Substitutions in a nanobody modelled against a recombinase catalytic domain

The starting design was a nanobody that laid its CDR3 loop along a strand of its target, a bacterial resolvase/invertase-type recombinase catalytic domain-containing protein. All structures and effects described here were computed, and none was measured in an experiment.

Starting nanobody: EVQLVESGGGVVQPGGSLRLSCAASGFTISDYDMYWYRQAAGIERELIAAITSGGGTRYVDSVKGRFTISRDNSENTMYLQMNSLRAEDTGLYYCARETPPRPGERAFRLLIWGQGTLVTVSS

Target: MIKYFIYARKSTDSEDRQVLSIQSQITECREFAQKEGLIVVDEFQEAKTAKSPGRPIFNRMIELIEQGKAEGIIA

Backbone model:
């Protein structure tokens, strides 16, 4: 059984008014997973900021995948 | 269809050697970075060796000098030569391929795993 994480991120200080809110992104990903029969084992969210280097939540998610906790990502 | 099949595991005494194989189908092994991971009981799966598409190799300190990753592109197979085996090397050994996400993909498998092959080092 292929296990997936959901990952949503918020664009901040940016201009792109078309980016969905975190909750809307998560809802879309859950609906996609249900429609496609994908197994979701956890959900992650991250706010992109100009002051924070990198993506610490995304990087943690990658570490968990390398540990075998999941195999794929829905975004 | 992309598949990875590990083989070559078994029971061996401390100080012994084993050679693991990872047969790949559905893709050309030399086009991707390839990895060996292992998982002992009660421990999360850990990276132990890597070979890049360009042939560069890397190892974690605990296996460096004892394990050698290699590949045979004509057989589309990756290998792990394990020498000077220790009891702490006991575990399930997986090969993996990294798959970068493609633009527009909503769901993608970042790592593709084989089924694993069991290595038991016991006296």
């Amino acid at each position: 059984m292929i296990k997936y994480f959901i990952y949503a991120r918020k664009s901040t200080d940016s201009e792109d008014r078309q980016v969905l809110s975190i909750q809307s992104q998560i809802t879309e990903c859950r609906e996609f997973a249900q429609k496609e029969g994908l197994i979701v084992v956890d959900e992650f969210q991250e706010a992109k900021t100009a002051k924070s280097p990198g993506r610490p939540i995304f990087n943690r998610m990658i570490e968990l995948i390398e540990q075998g906790k999941a195999e794929g990502i829905i975004a | 269809e992309v598949q990875l099949v590990e083989s070559g595991g078994g029971v061996v005494q401390p100080g012994g050697s084993l050679r693991l194989s990872c047969a790949a189908s559905g893709f050309t092994i030399s086009d991707y970075d390839m990895y060996w991971y292992r998982q002992a009981a009660g421990i999360e799966r850990e990276l132990i060796a890597a070979i890049t598409s360009g042939g560069g190799t890397r190892y974690v300190d605990s296996v460096k000098g004892r394990f050698t990753i290699s590949r045979d592109n004509s057989e589309n197979t990756m290998y792990l030569q394990m020498n000077s085996l220790r009891a702490e090397d006991t575990g399930l050994y997986y090969c993996a391929r990294e798959t970068p996400p493609r633009p527009g993909e909503r769901a993608f498998r970042l790592l593709i795993w084989g089924q694993g092959t069991l290595v038991t080092v016991s006296s």

Numbering runs sequentially along each chain rather than by an antibody scheme. Binder residues R106, F108 and L110 formed backbone hydrogen bonds with target A75, I73 and E71, respectively. R106 also made a salt bridge to target E28 and, with its neighbour A107, leaned on target F32. Binder L110 and L111 covered a target helix at I62, I65 and E66, and the framework met the end of that helix.

The first candidate, A107->W/L110->F, ranked lower than the start. Aromatic rings replaced the alanine beside target F32 and the leucine on target I62 and I65. Crowding was plausible, but the complex could not be modelled reliably enough to show it.

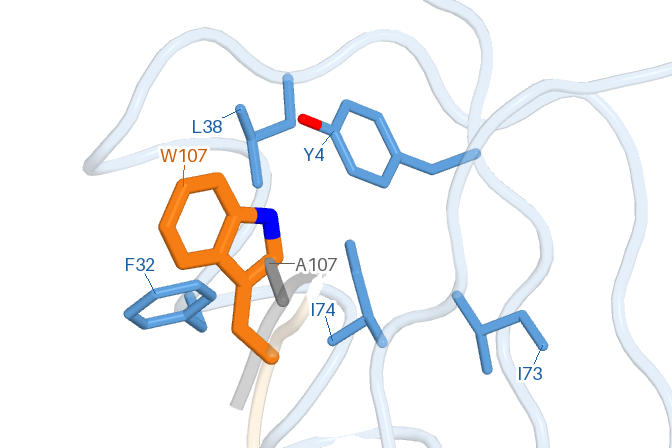
A107->W near target Y4, F32 and L38, with the old side chain gray, the new one orange and target residues blue. Each close-up shows one of several predicted models, with close polar atoms joined by dashes; some don't hold up in repeat predictions, and the text doesn't count them.

E105->V/A107->L was predicted to diminish binding. Binder E105 had no stable contact to lose, while A107 had touched target F32. Both positions became more hydrophobic, but no dependable pose emerged to explain the drop.

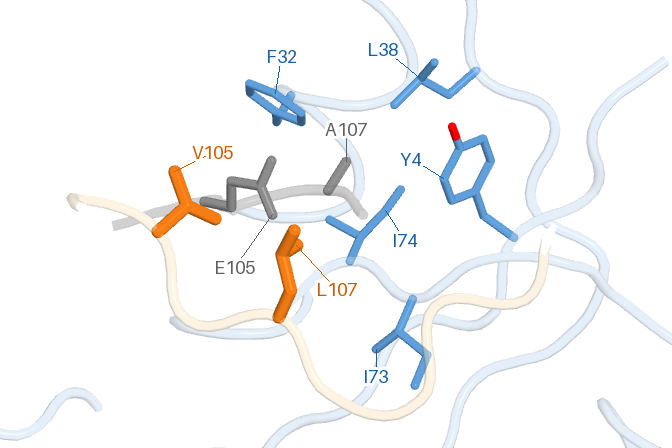
E105->V/A107->L laid onto the earlier pose, with target Y4, F32 and L38.

With R106->M/A107->Y, the design ranked lower. Methionine cannot form arginine's salt bridge to target E28, and tyrosine needs more room than alanine beside target F32. Either could have mattered, and the new contacts were uncertain.

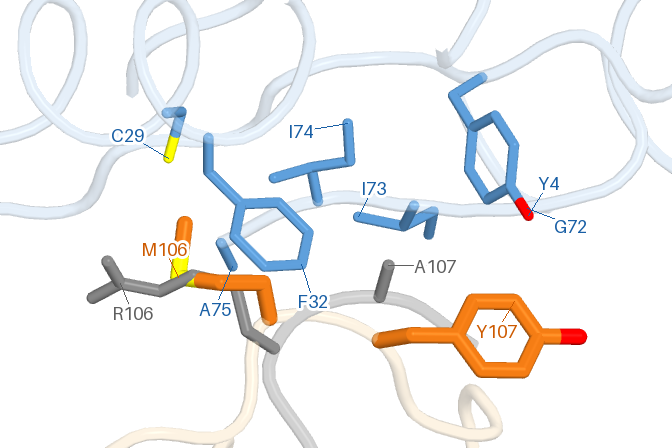
R106->M/A107->Y beside target F32, I74 and A75.

The single substitution L110->E ranked lower. Leucine had rested on target I62 and I65, and an acid probably suits that oily surface poorly because burying a charge is costly. The variant's own placement was unresolved.

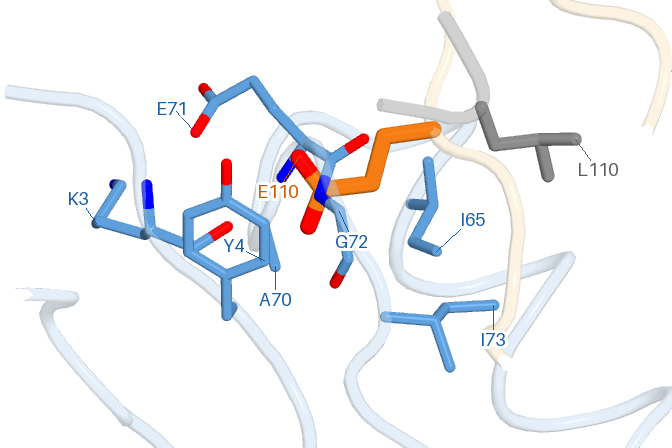
L110->E overlaid on the earlier pose, near target I65, E71 and I73.

For F108->I/L110->Q, the prediction was diminished binding. The pair removed the ring lying on target I73 and made the leucine facing target I62 and I65 polar. Lost hydrophobic contact was a reasonable guess, with no trustworthy structure to confirm it.

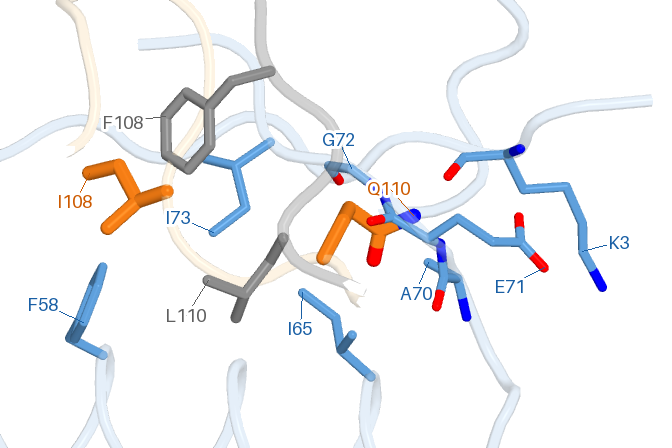
F108->I/L110->Q placed on the earlier pose, with target F58, I65 and I73.

On its own, A107->L ranked lower. This binder could not be placed with confidence, but the result suggested that extra hydrophobic bulk near target F32 offered no advantage over a methyl group.

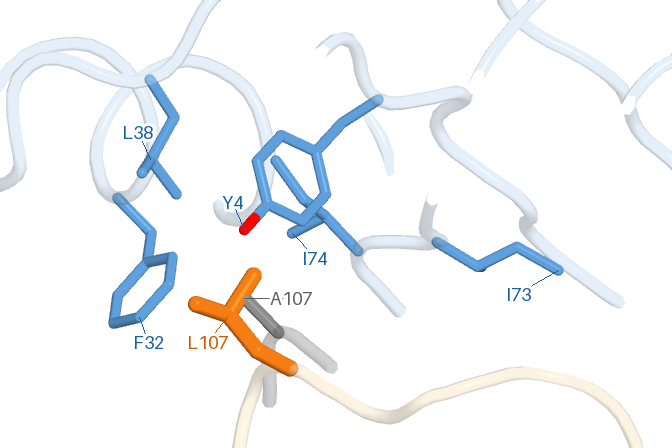
A107->L among target Y4, F32, L38 and I74.

A107->I/L111->A was expected to diminish binding. It put a branched side chain beside target F32 and trimmed the leucine that had covered target I65 and E66. The resulting geometry was unclear, and the two effects could not be separated.

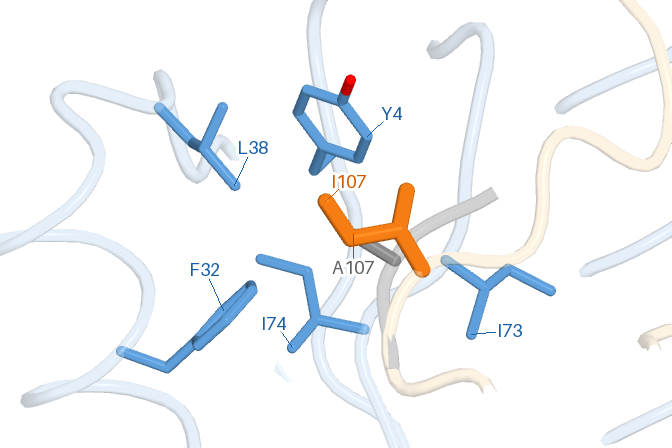
A107->I near target Y4, F32 and L38.

Next, R106->A/A107->V ranked lower, leaving the start as the running best. Alanine gave up the charge that had paired with target E28, and valine enlarged the side chain next to target F32. No reliable model showed which mattered more.

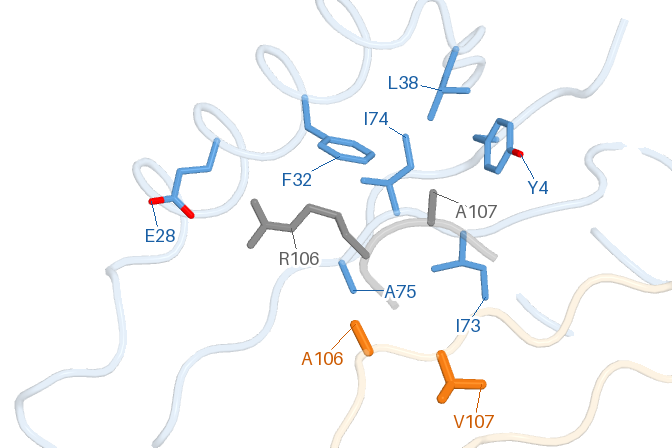
R106->A/A107->V superimposed on the earlier pose, with target E28, F32 and A75.

E98->F/R106->K ranked far higher and became the running best. Binder E98 had lacked a steady partner, whereas F98 lay against target E66. Lysine kept the salt bridge to target E28, the contact with F32 and the hydrogen bonds to A75, while adding packing against E28 and A75. The framework shifted too: binder Y37 gained a hydrogen bond to the backbone of target E66, and binder E44 paired with target K69, as contacts from binder E44 and R45 to target Q67 disappeared. Removing an acid near target E66 may have relieved repulsion, but neither substitution was tested alone.

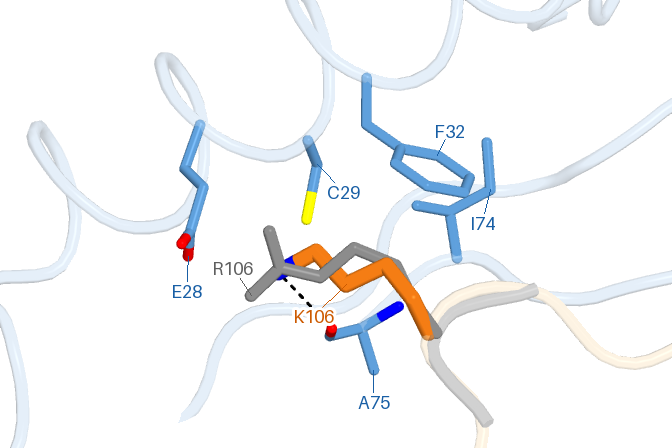
R106->K beside target E28, F32 and A75.

Built on that design, K106->R/F108->Y ranked lower. Arginine retained the salt bridge but lost lysine's packing against target E28 and A75, along with a hydrogen bond to A75. Tyrosine kept only the backbone bond to target I73. A looser fit at either position could have been responsible.

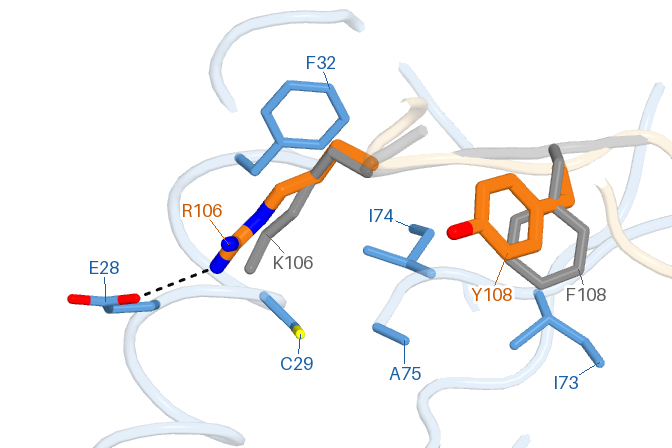
K106->R/F108->Y with target E28, I73 and A75.

A107->F/F108->M left the ranking about unchanged and was not kept. Methionine preserved the contacts with target I73, and F107 reached beyond target F32 to Y4, L38 and I74. However, binder K106 lost its salt bridge and its packing on target E28 and F32, so gains and losses may have cancelled.

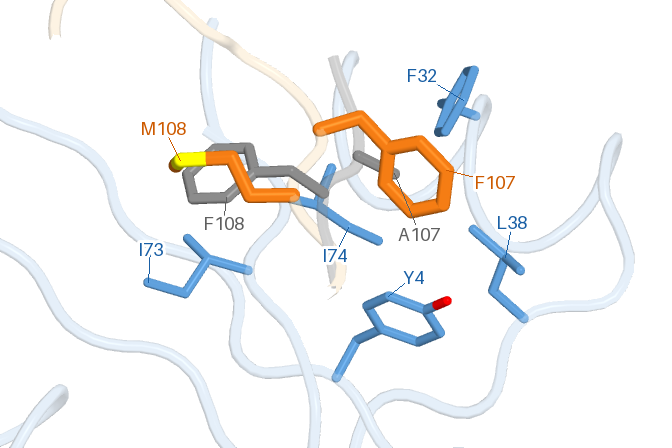
A107->F/F108->M among target Y4, F32, L38 and I73.

L110->Y was predicted to diminish binding sharply. In the running best, leucine fitted against target I65, G72 and I73. Tyrosine kept the backbone bond to target E71 and exchanged G72 for I62, but binder R109 and L111 both lost their packing on E71. The larger ring probably disturbed how this stretch sat along the strand.

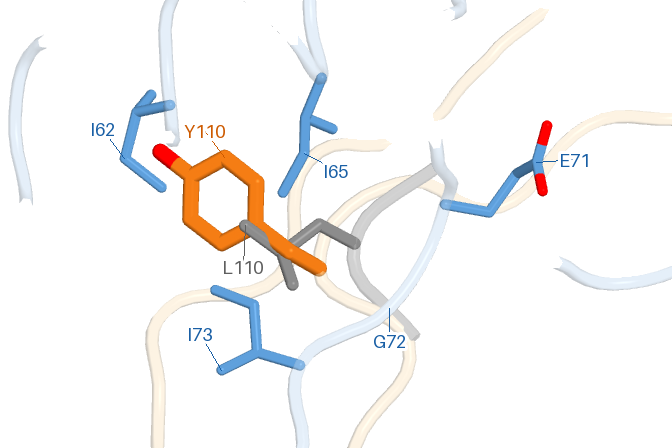
L110->Y beside target I62, I65, E71 and I73.

The candidate K106->Y/F108->V ranked lower. Tyrosine hydrogen-bonded to the backbone of target E28 but could not replace the salt bridge, and valine held target I73 only through the backbone. Binder L110 also lost touch with target G72. The missing charge pair and reduced packing were both plausible causes.

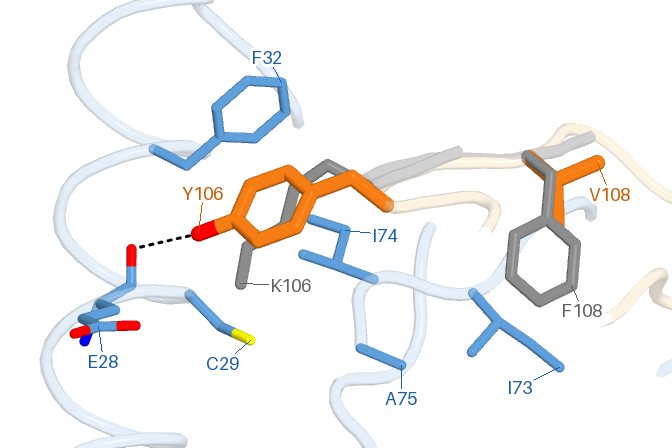
K106->Y/F108->V near target E28, F32 and I73.

P101->Y/F108->L was predicted to boost binding, and both substitutions were carried forward. Proline had touched target F58 and I62, whereas tyrosine spanned F58 and I73. Leucine kept the backbone bond to target I73 without phenylalanine's packing, and binder L110 lost contact with target G72. The new tyrosine may have taken over the job of covering I73.

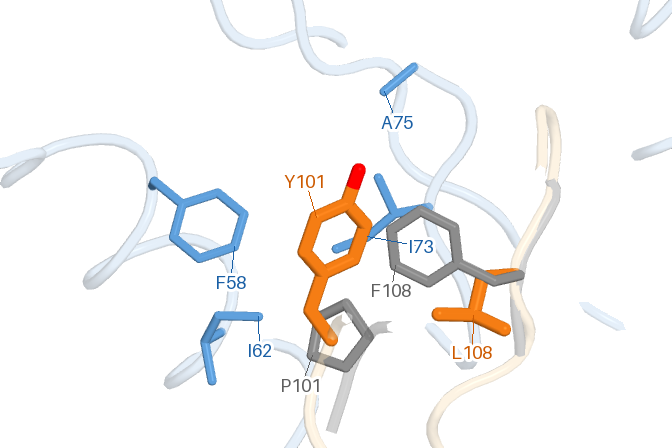
P101->Y/F108->L with target F58, I62 and I73.

L108->I ranked about level with the new running best, so leucine stayed. Both isomers made only the backbone bond to target I73, consistent with their shapes mattering little. An added hydrogen bond from binder Y35 to target E66 brought no evident benefit.

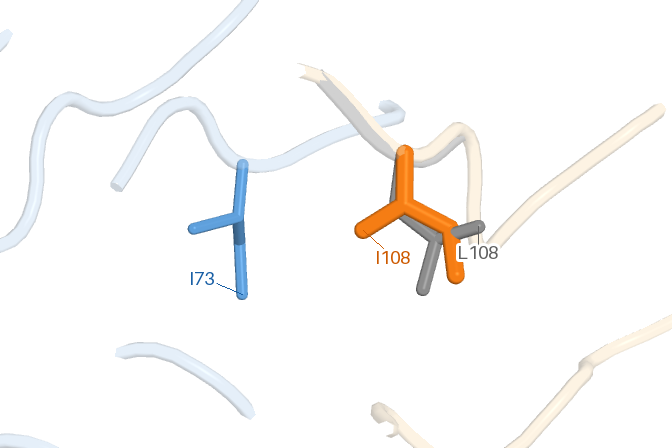
L108->I next to target I73.

The reversal L108->F ranked higher and became the running best. Its own contact, the backbone bond to target I73, was unchanged and did not explain the gain. Binder A107 now touched target Y4 and binder L110 regained target G72, so the ring may have helped seat its neighbours. This design differed from the earlier E98->F/R106->K design only by P101->Y, which showed that the tyrosine was itself favorable.

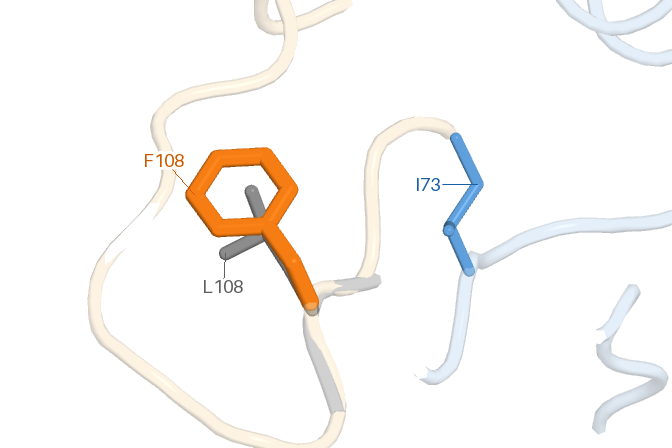
L108->F next to target I73.

Y101->P/A107->I ranked far lower. Proline traded target I73 for I62, although binder F108 resumed packing on I73. Isoleucine added target F32 and L38 to alanine's contact with Y4, while binder K106 lost its packing on target E28. Losing the tyrosine probably contributed, and the added bulk may have too.

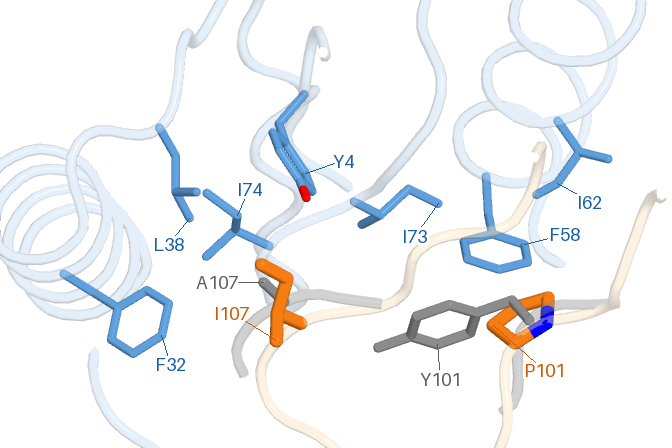
Y101->P/A107->I with target Y4, F32, F58 and I73.

A large loss of binding was predicted for L110->F/L111->A. The backbone bonds to target E71 survived, but phenylalanine left target G72 and I73 for I62, and alanine no longer rested against E71. Binder Y35 also lost its packing on target E66, and binder Y37 its hydrogen bond there, suggesting that the disturbance spread beyond the loop.

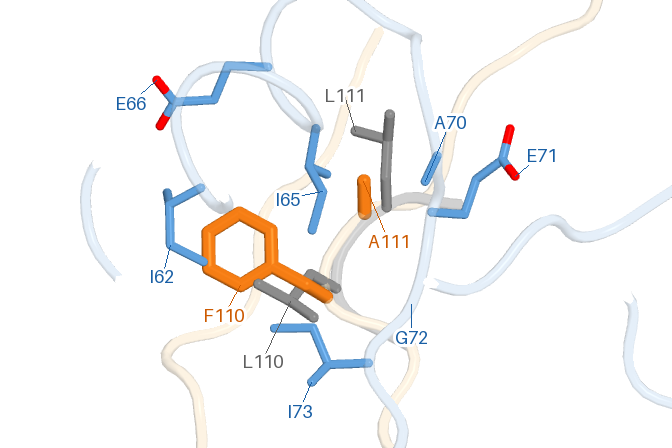
L110->F/L111->A near target I62, I65, E66 and E71.

Alone, A107->F ranked far lower. Alanine had touched only target Y4, whereas phenylalanine also reached F32, L38 and I74. These contacts did not explain the loss, though fitting the ring may have strained the loop.

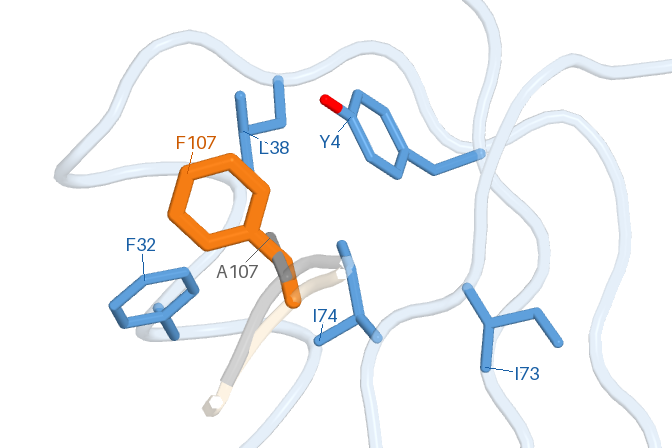
A107->F among target Y4, F32, L38 and I74.

The best design overall carried E98->F/P101->Y/R106->K. It ranked far higher than the start, and its interface was predicted with confidence.

Final nanobody: EVQLVESGGGVVQPGGSLRLSCAASGFTISDYDMYWYRQAAGIERELIAAITSGGGTRYVDSVKGRFTISRDNSENTMYLQMNSLRAEDTGLYYCARFTPYRPGEKAFRLLIWGQGTLVTVSS

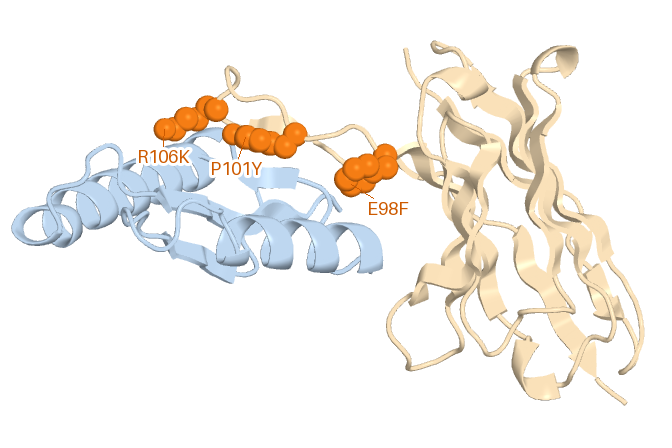
The whole final complex, with the target pale blue, the binder pale orange and side chains that differ from the start as orange spheres.

For this target, the predictions favored a CDR3 whose backbone paired with target E71, I73 and A75. Along it, they preferred lysine at binder position 106, within reach of target E28, alanine at 107, phenylalanine at 108 and leucine at 110 against target I65, G72 and I73. Tyrosine at binder position 101 covered target F58 and I73. Binder F98 on target E66 and binder L111 on target E71 also belonged to the favored arrangement, although these positions, like 106, were only changed in pairs. Around this core, binder Y35, Y37 and R58 supplied polar partners for target E66, and binder E44 paired with target K69.

The predictions argued against an acid or an aromatic ring at binder position 110 and, less directly, against losing the positive charge at 106. They also favored keeping 107 small: larger side chains there could touch more of the target, yet no candidate carrying one ranked higher.